How does an antibody grip a surface where charged side chains, small nonpolar ones and bare backbone lie side by side? Polar groups that give up water need new partners, while nonpolar groups need a close fit. That is the problem posed by this site on UPF0125 protein Lsai_1036, from Legionellaceae.

Target sequence: MIKVEVVYVPVTKAVVHRALDLKPGATVSDALHASEIYEIHPETRGYSVGIFSKQVSLAHVLKEGDRIEIYRPLILDPKESRRKKANVLSEKNKI

Starting antibody Fv: VH: QVQLKESGPGLVAPSQSLSITCTVSGFSLTDYGVHWVRQPPGKGLEWLGVINDDEDKQYNSALMSRLSINRDNSKSQVFLKLNSLQTDDTAIYYCAREDPWTTLALDYWGQGTLVTVSA VL: DIQMTQSPASLSASVGETVTITCRASENIYDPLAWYQHKQGKSPQLLVYNADDLAEGVPSRFSGSGSGTQFSLKINSLQPEDFGSYYCQHFYGGLHTFGGGTKLEIK

Predicted structure:
Amino acid sequence: MIKVEVVYVPVTKAVVHRALDLKPGATVSDALHASEIYEIHPETRGYSVGIFSKQVSLAHVLKEGDRIEIYRPLILDPKESRRKKANVLSEKNKI
Amino acid sequence: QVQLKESGPGLVAPSQSLSITCTVSGFSLTDYGVHWVRQPPGKGLEWLGVINDDEDKQYNSALMSRLSINRDNSKSQVFLKLNSLQTDDTAIYYCAREDPWTTLALDYWGQGTLVTVSA
Amino acid sequence: DIQMTQSPASLSASVGETVTITCRASENIYDPLAWYQHKQGKSPQLLVYNADDLAEGVPSRFSGSGSGTQFSLKINSLQPEDFGSYYCQHFYGGLHTFGGGTKLEIK
């Protein structure tokens, strides 16, 4: 088992902070589903996520101690912003 | 326009190694996962493995001792290697694209290439 | 490993009928499950992802449902082009196992 966390700061509600035990080889998608974040905060489907201030895909394989951070959109077109972040990952341009 | 195309050897002898190349266009391998799936004659689809957008790999546990997946981003190619072939490795082999940012499903598939393992 | 049991293995139906195909997971996989259509001589085609989201270009007579351990694909008012094989696939736990398939044939 690996230990990971999911963190989300919604606009109007309490911070979500979930600790999870997952099988080795688990992905970001697995953690998001096990945390139940999509059920509690449906708006998070399609939001960008990151680990250690780096945006990652839903298929990203997790490691022991990873902290998944769900980011609220920063611009008016979340789809375009997400595509740009997926194509160009650098500390200057993201998070 | 998204396309994937498999290129394989057709006929291979038992105990040899299989190498198949998936050539992709219309997307970058650094943005998407590429999966390998096969279908033996008269049987269902069998997932073999994936190389994801950040180059992490996962394999079907039944095959992982014989299987490797690699890529060359500059050539837009993904490679499947399966060692120690047996006749029951005869199948149509597909590569397929996963969108790891939205669907996590195999949205585009190659046409498939038949590989026959026969003495 | 998570086992996917797909049923029925084969099914005969007439054009215009409604059919339902099911997949059962050996443990909770939440809702990440896809359905594919595979016609003889062609590549598989994505129909549904996330259990109930219809893929682009797929006719609305297809619908998916379920979560946890039980999932269904429903095809309303079958058309001649719907005959072929159908597969579910999960990806929870970093693995992408397919169900055993359902062959849908003309009655």
């Amino acid at each position: 088992m690996i230990k990971v966390e999911v963190v989300y700061v919604p606009v109007t509600k309490a911070v979500v902070h979930r600790a999870l035990d997952l099988k080795p080889g688990a992905t970001v998608s697995d953690a998001l589903h096990a945390s139940e974040i999509y059920e509690i905060h449906p708006e998070t489907r399609g939001y960008s996520v990151g680990i250690f201030s780096k945006q990652v895909s839903l298929a990203h394989v997790l490691k022991e101690g990873d902290r998944i951070e769900i980011y609220r959109p920063l611009i008016l077109d979340p789809k375009e912003s997400r595509r740009k972040k997926a194509n160009v990952l650098s500390e200057k341009n993201k998070i | 326009q998204v396309q994937l195309k498999e290129s394989g050897p057709g006929l291979v002898a038992p105990s040899q190694s299989l190498s198949i190349t998936c050539t992709v266009s219309g997307f970058s391998l650094t943005d998407y996962g590429v999966h390998w799936v096969r279908q033996p004659p008269g049987k269902g689809l069998e997932w073999l493995g994936v190389i994801n957008d950040d180059e992490d790999k996962q394999y079907n546990s039944a095959l992982m001792s014989r299987l490797s997946i690699n890529r060359d981003n500059s050539k837009s190619q993904v490679f499947l290697k399966l060692n120690s072939l047996q006749t029951d490795d005869t199948a149509i082999y597909y590569c397929a694209r996963e969108d790891p940012w939205t669907t996590l499903a195999l949205d585009y598939w190659g046409q498939g290439t038949l590989v026959t393992v026969s003495a | 490993d998570i086992q996917m049991t797909q049923s029925p293995a084969s099914l005969s139906a007439s054009v215009g009928e409604t059919v339902t195909i099911t997949c059962r997971a050996s443990e909770n996989i939440y809702d990440p499950l896809a359905w594919y259509q595979h016609k003889q001589g062609k590549s598989p085609q994505l129909l549904v992802y996330n259990a109930d989201d219809l893929a682009e270009g797929v006719p609305s007579r297809f619908s998916g449902s379920g979560s946890g351990t039980q999932f269904s694909l429903k095809i309303n008012s079958l058309q001649p082009e719907d005959f072929g094989s159908y597969y579910c696939q999960h990806f929870y736990g970093g693995l992408h196992t397919f169900g055993g398939g359902t062959k849908l044939e003309i009655k």

Residues are numbered sequentially along each chain, not by an antibody scheme. The heavy chain faces the target loop from Q55 to V61, and the light chain faces helical D30, H33 and A34, with K23 and R45 nearby. All structures and changes in binding here come from computation, not experiment. Each candidate is compared with the parent sequence, the best design up to that point.

## Candidate 1

What follows from heavy-chain N52T/L104F with light-chain Y92F? N52 hydrogen-bonds to the backbone of target A59, L104 rests against target L58 and A59, and Y92 lies against target D30.

Predicted binding is weaker, so the parent sequence stays. F104 adds contact with target S29 and F92 still meets D30, but T52 only grazes A59. The antibody shifts, and light-chain G94 loses its backbone bond to D30. Threonine may be too short, or phenylalanine too bulky at 104.

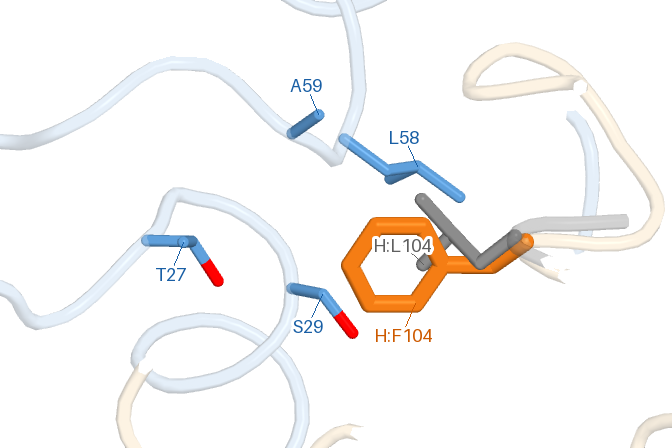
Heavy-chain L104F near target T27, S29, L58 and A59, with the old side chain gray, the new one orange and target residues blue. Here and below, any dashes link polar atoms that lie close in one sampled model; the text counts only contacts that most of the models share.

## Candidate 2

Do larger rings matter in light-chain Y30W/Y92W? Y30 covers target H33 and A34, while Y92 meets target D30.

Predicted binding is essentially unchanged, and neither edit is kept. The tryptophans touch the same residues as the tyrosines, while the hydrogen bonds from heavy-chain N52 and light-chain G94 disappear. The extra ring surface apparently finds nothing new to cover.

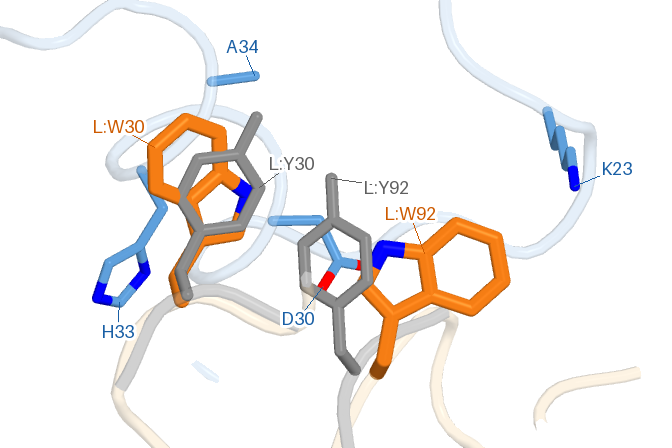
Light-chain Y30W/Y92W beside target K23, D30, H33 and A34.

## Candidate 3

How does heavy-chain P100V fare with light-chain Y92M? P100 sits against target S57 and forms a backbone-to-backbone hydrogen bond with target L58; Y92 contacts target D30.

The modelled interaction gets stronger, and this becomes the parent sequence. V100 keeps both of proline's interactions and also reaches target A59, whereas M92 only brushes D30. The antibody shifts, losing the hydrogen bonds from heavy-chain N52 and light-chain G94. Valine's branched, nonpolar side chain may fit the loop more snugly, although the two edits cannot be separated.

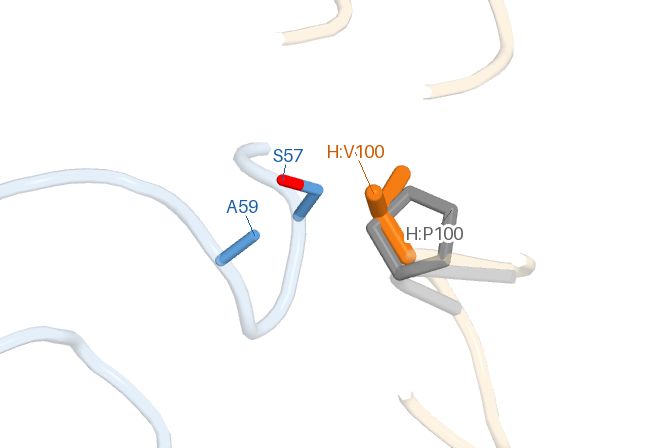
Heavy-chain P100V next to target S57 and A59.

## Candidate 4

What comes of heavy-chain E98M with light-chain G94A? E98 lies at the fringe of target A59, and G94 now skims target G25, T27 and D30.

The predicted effect is neutral, leaving the parent sequence in place. M98 is as marginal as the glutamate. As the antibody shifts, A94 forms a backbone bond with target G25 and light-chain Y30 reaches target D30. These added contacts do not explain the flat result.

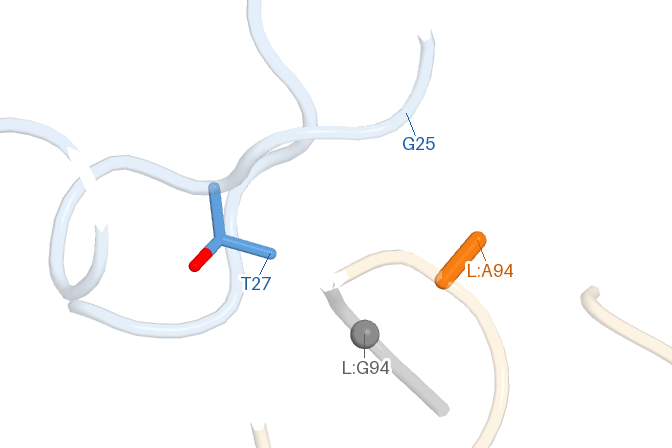
Light-chain G94A beside target G25 and T27.

## Candidate 5

What if two acids are replaced, through heavy-chain D54H and light-chain E27Q? D54 hydrogen-bonds to target H60, and E27 forms a salt bridge with target K23.

This candidate is less likely to bind, by the model, and is dropped. Yet H54 contacts target V56 and H60 and hydrogen-bonds to S57, including its backbone. In the shifted complex, heavy-chain N52 and D56 also bond to target backbone, and light-chain Y30 meets target D30. Q27 has no lasting contact. Giving up the acidic partners of H60 and K23 may outweigh these gains.

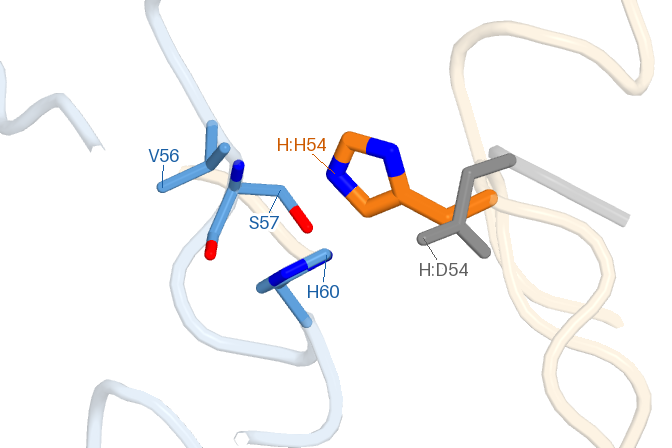
Heavy-chain D54H among target V56, S57 and H60.

## Candidate 6

How does the interface respond to heavy-chain D53Y/L104V? D53 hydrogen-bonds to target S57, and L104 lies against target L58 and A59.

Predicted binding is much weaker, and the parent sequence stands. The complex cannot be modelled reliably, so the new contacts are unknown. Tyrosine may be too large to replace a short acid beside the serine, and valine may fall short of the surface leucine covers.

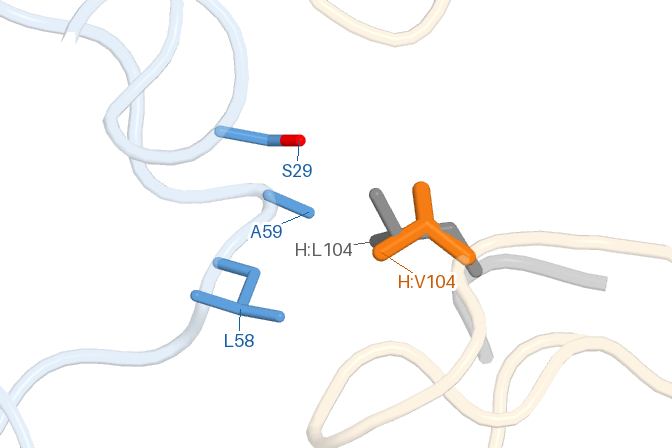
Heavy-chain L104V with target S29, L58 and A59.

## Candidate 7

What about heavy-chain N52D/L104Y with light-chain Y30E? In the parent sequence, N52 grazes target A59, L104 contacts target L58 and A59, and Y30 leans on target H33.

The predicted effect is strongly negative, so the edits are discarded. No dependable binding arrangement emerges. Plausibly, two new charges and a bulky phenol are hard to accommodate where neutral residues sat, but no single edit can be blamed.

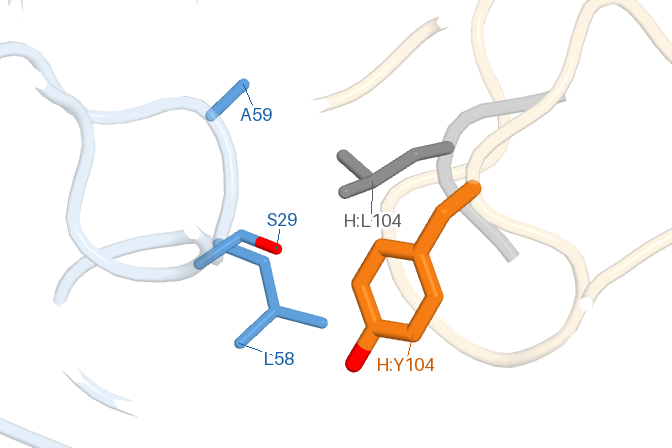
Heavy-chain L104Y overlaid on the parent complex near target S29, L58 and A59.

## Candidate 8

Where does light-chain P32M/G94A lead? P32 touches target H33, and G94 makes only glancing contact with target G25, T27 and D30.

Predicted binding is improved, and both edits enter the parent sequence. M32 spans target S29 and H33, while A94 merely brushes G25. A long, flexible side chain probably fills space along the helix that proline leaves open. Since G94A brought no gain in candidate 4, methionine is the likelier contributor, though it is never tested alone.

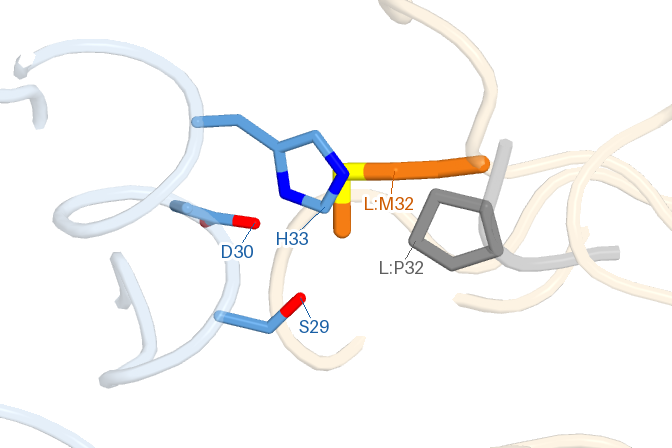
Light-chain P32M beside target S29, D30 and H33.

## Candidate 9

What do aromatic rings do in heavy-chain N52Y/V100W? N52 lies just within reach of target A59 and V61. V100 sits against target S57 and A59, with its backbone bonded to L58.

The model makes this candidate far less likely to bind, and it is set aside. Its placement on the target is uncertain. Both rings would probably crowd the same loop, perhaps prying apart the backbone bond that proline and valine each allow.

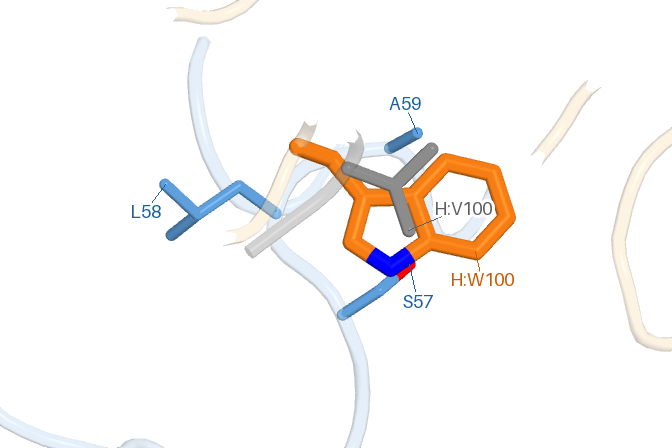
Heavy-chain V100W overlaid on the parent complex near target S57, L58 and A59.

## Candidate 10

What is the effect of heavy-chain D31L with light-chain N50E? This D31 scarcely reaches target K92, while N50 hydrogen-bonds to target R45.

Predicted binding stays about level, and the parent sequence is retained. L31 finds no regular partner, and E50 forms a salt bridge with R45. Light-chain M92 gains contact with target D30, but heavy-chain L104 loses target A59. The bridge may add little because light-chain D31 already pairs with that arginine.

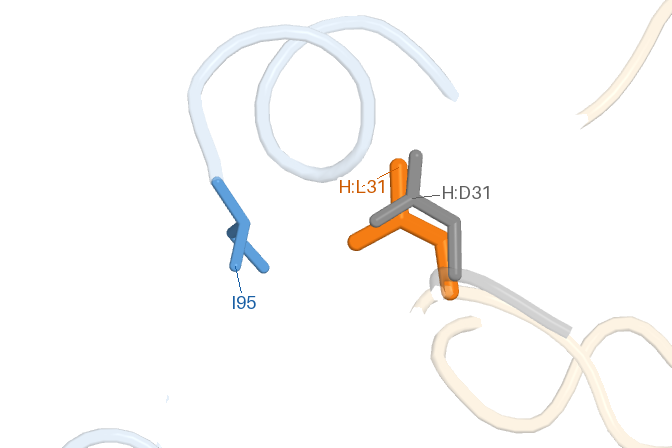
Heavy-chain D31L with target I95.

## Candidate 11

How does light-chain D31N/G93R compare? This D31 hydrogen-bonds to target H33 and pairs with target R45; G93 bonds through its backbone to target D30.

The modelled interaction is about as strong as before, so neither edit is adopted. N31 keeps the H33 bond without the salt bridge. R93 keeps the backbone bond and lies along target K23, G25 and A26, while light-chain M32 gains target D30. The added contact may be offset by the lost bridge and by repulsion between R93 and K23.

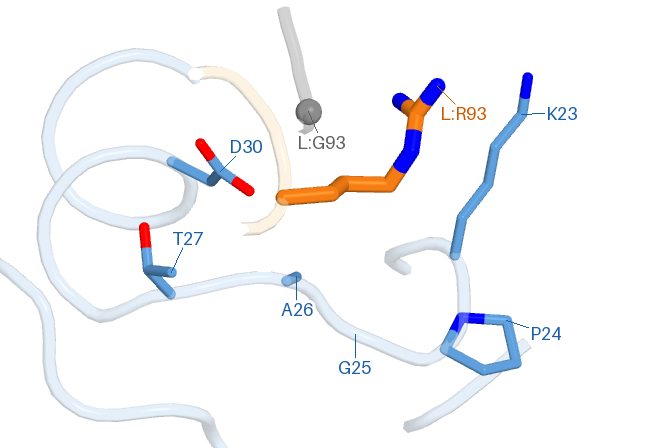
Light-chain G93R near target K23, P24, G25, A26, T27 and D30.

## Candidate 12

What happens with heavy-chain D31N and light-chain Y30V/A94K? D31 and A94 make faint contact with target K92 and G25, respectively, and Y30 covers target H33 and A34.

Predicted binding is sharply reduced, and the parent sequence remains. The model offers no trustworthy complex. Valine may cover too little of a helix face that accepts either tyrosine or tryptophan, though the new lysine could also interfere.

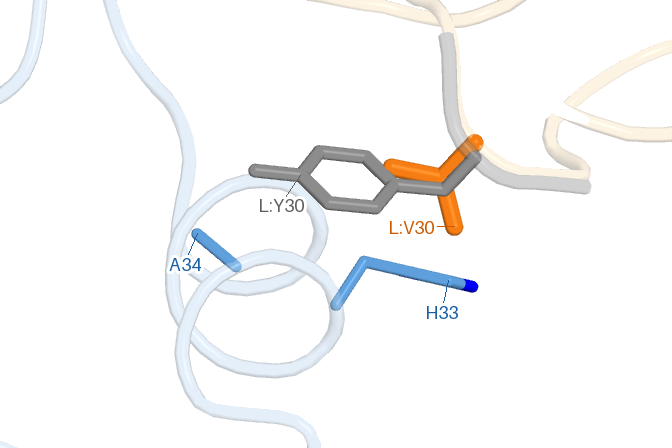
Light-chain Y30V beside target H33 and A34.

## Candidate 13

What results from heavy-chain L104F with light-chain G93L? L104 contacts target L58 and A59, and the G93 backbone bonds to target D30.

The modelled interaction gets much weaker, so this pair is not kept. The antibody shifts, and F104 holds L58 but loses A59. L93 preserves the backbone bond and meets target K23 and A26. Because a large arginine at 93 was tolerated in candidate 11, suspicion falls more on the rigid ring at 104, although leucine's branching could matter too.

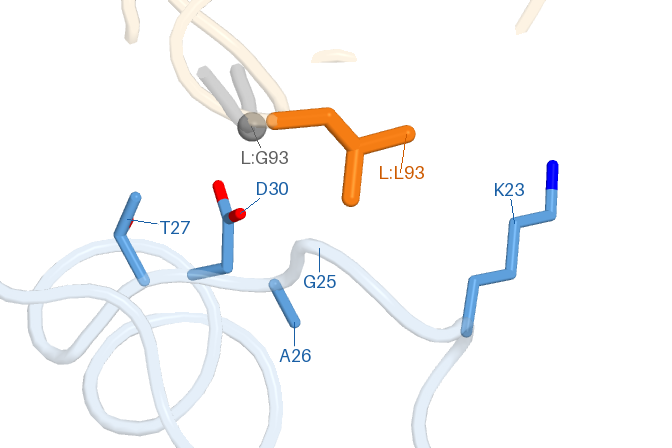
Light-chain G93L near target K23, G25, A26, T27 and D30.

## Candidate 14

And if heavy-chain L104F accompanies light-chain Y30N? L104 rests on target L58 and A59, and Y30 on target H33 and A34.

The predicted effect is heavily negative, and the parent sequence is unchanged. There is no reliable structure to inspect. Both edits repeat a pattern: every replacement of L104, and every nonaromatic replacement of Y30, has appeared in a candidate with weaker predicted binding. Either could spoil the fit here.

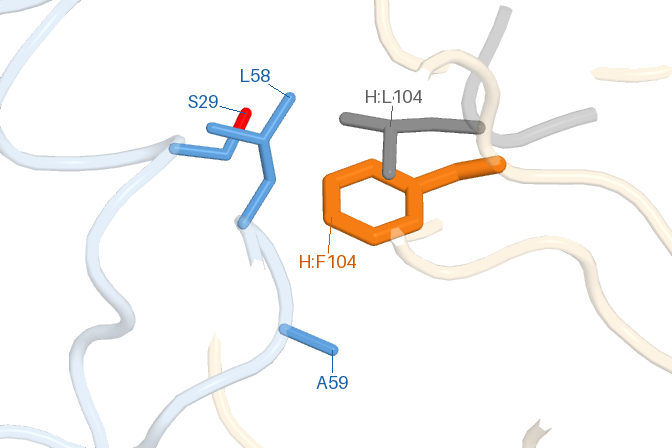
Heavy-chain L104F with target S29, L58 and A59.

## Candidate 15

What do heavy-chain D54E/E98M and light-chain F91L bring? D54 hydrogen-bonds to target H60, E98 skims target A59, and F91 has no persistent target contact.

Predicted binding is stronger, and all three edits join the parent sequence. E54 keeps the hydrogen bond and now also lies against H60, while M98 stays marginal and L91 stays clear of the target. Glutamate's extra methylene may add contact while preserving the acid that D54H removed. The other edits could help indirectly by shaping the antibody's loops.

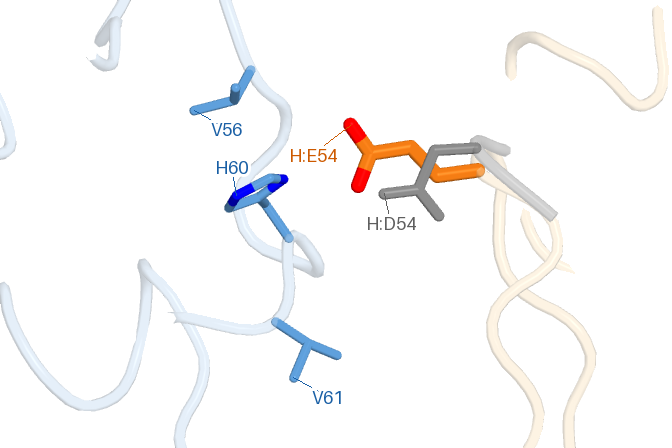
Heavy-chain D54E beside target V56, H60 and V61.

## Candidate 16

How about heavy-chain T102R with light-chain E27Y? T102 grazes target L58, and E27 pairs with target K23.

The model finds this candidate about equally likely to bind, so the parent sequence stays. R102 only brushes target L58 and I95, and Y27 makes no consistent contact. Losing the salt bridge at little apparent cost suggests that it is dispensable, and that D54H may have mattered more in candidate 5.

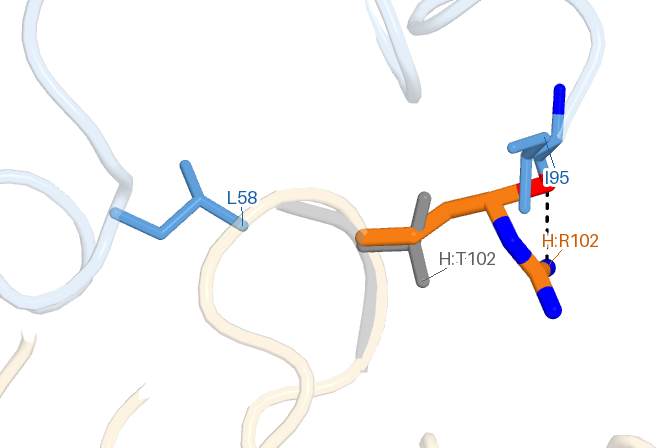
Heavy-chain T102R near target L58 and I95.

## The resulting design

The best design overall is candidate 15, carrying heavy-chain D54E/E98M/P100V and light-chain P32M/F91L/Y92M/G94A. Its predicted binding is far stronger than that of the starting antibody, and its interface is modelled with confidence.

Final sequence: VH: QVQLKESGPGLVAPSQSLSITCTVSGFSLTDYGVHWVRQPPGKGLEWLGVINDEEDKQYNSALMSRLSINRDNSKSQVFLKLNSLQTDDTAIYYCARMDVWTTLALDYWGQGTLVTVSA VL: DIQMTQSPASLSASVGETVTITCRASENIYDMLAWYQHKQGKSPQLLVYNADDLAEGVPSRFSGSGSGTQFSLKINSLQPEDFGSYYCQHLMGALHTFGGGTKLEIK

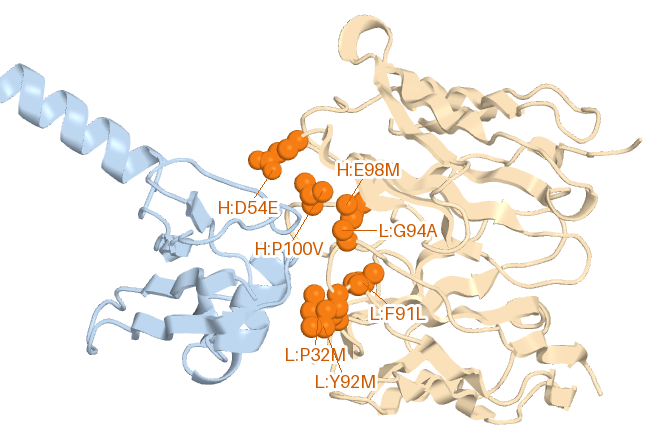
The whole final complex, with the target pale blue, the antibody pale orange and side chains that differ from the start as orange spheres.

## What the target wants

Along the target loop, the predictions favor moderately sized nonpolar side chains: heavy-chain V100 against S57 and A59, with its backbone bonded to L58, and heavy-chain L104 against L58 and A59. Short polar residues accompany them, with heavy-chain N52 again bonding to the A59 backbone and D53 to S57. Target H60 appears to suit an acid with some reach, heavy-chain E54. Heavy-chain W101 and D56, never varied, cover target V56 and S57, and V61, respectively.

On the target helix, the predictions favor an aromatic ring at light-chain 30 over H33 and A34, and a flexible methionine at light-chain 32 across S29 and H33. Light-chain D31 bonds to target H33, and the backbone of light-chain 93 to target D30. The salt bridges to target K23 and R45 seem more negotiable.

The predictions argue against rings at heavy-chain 52, 53, 100 and 104, shortening heavy-chain L104, and removing the ring at light-chain 30. Because every edit came with others, these preferences are inferences, but together they point to fit mattering more than added bulk or charge.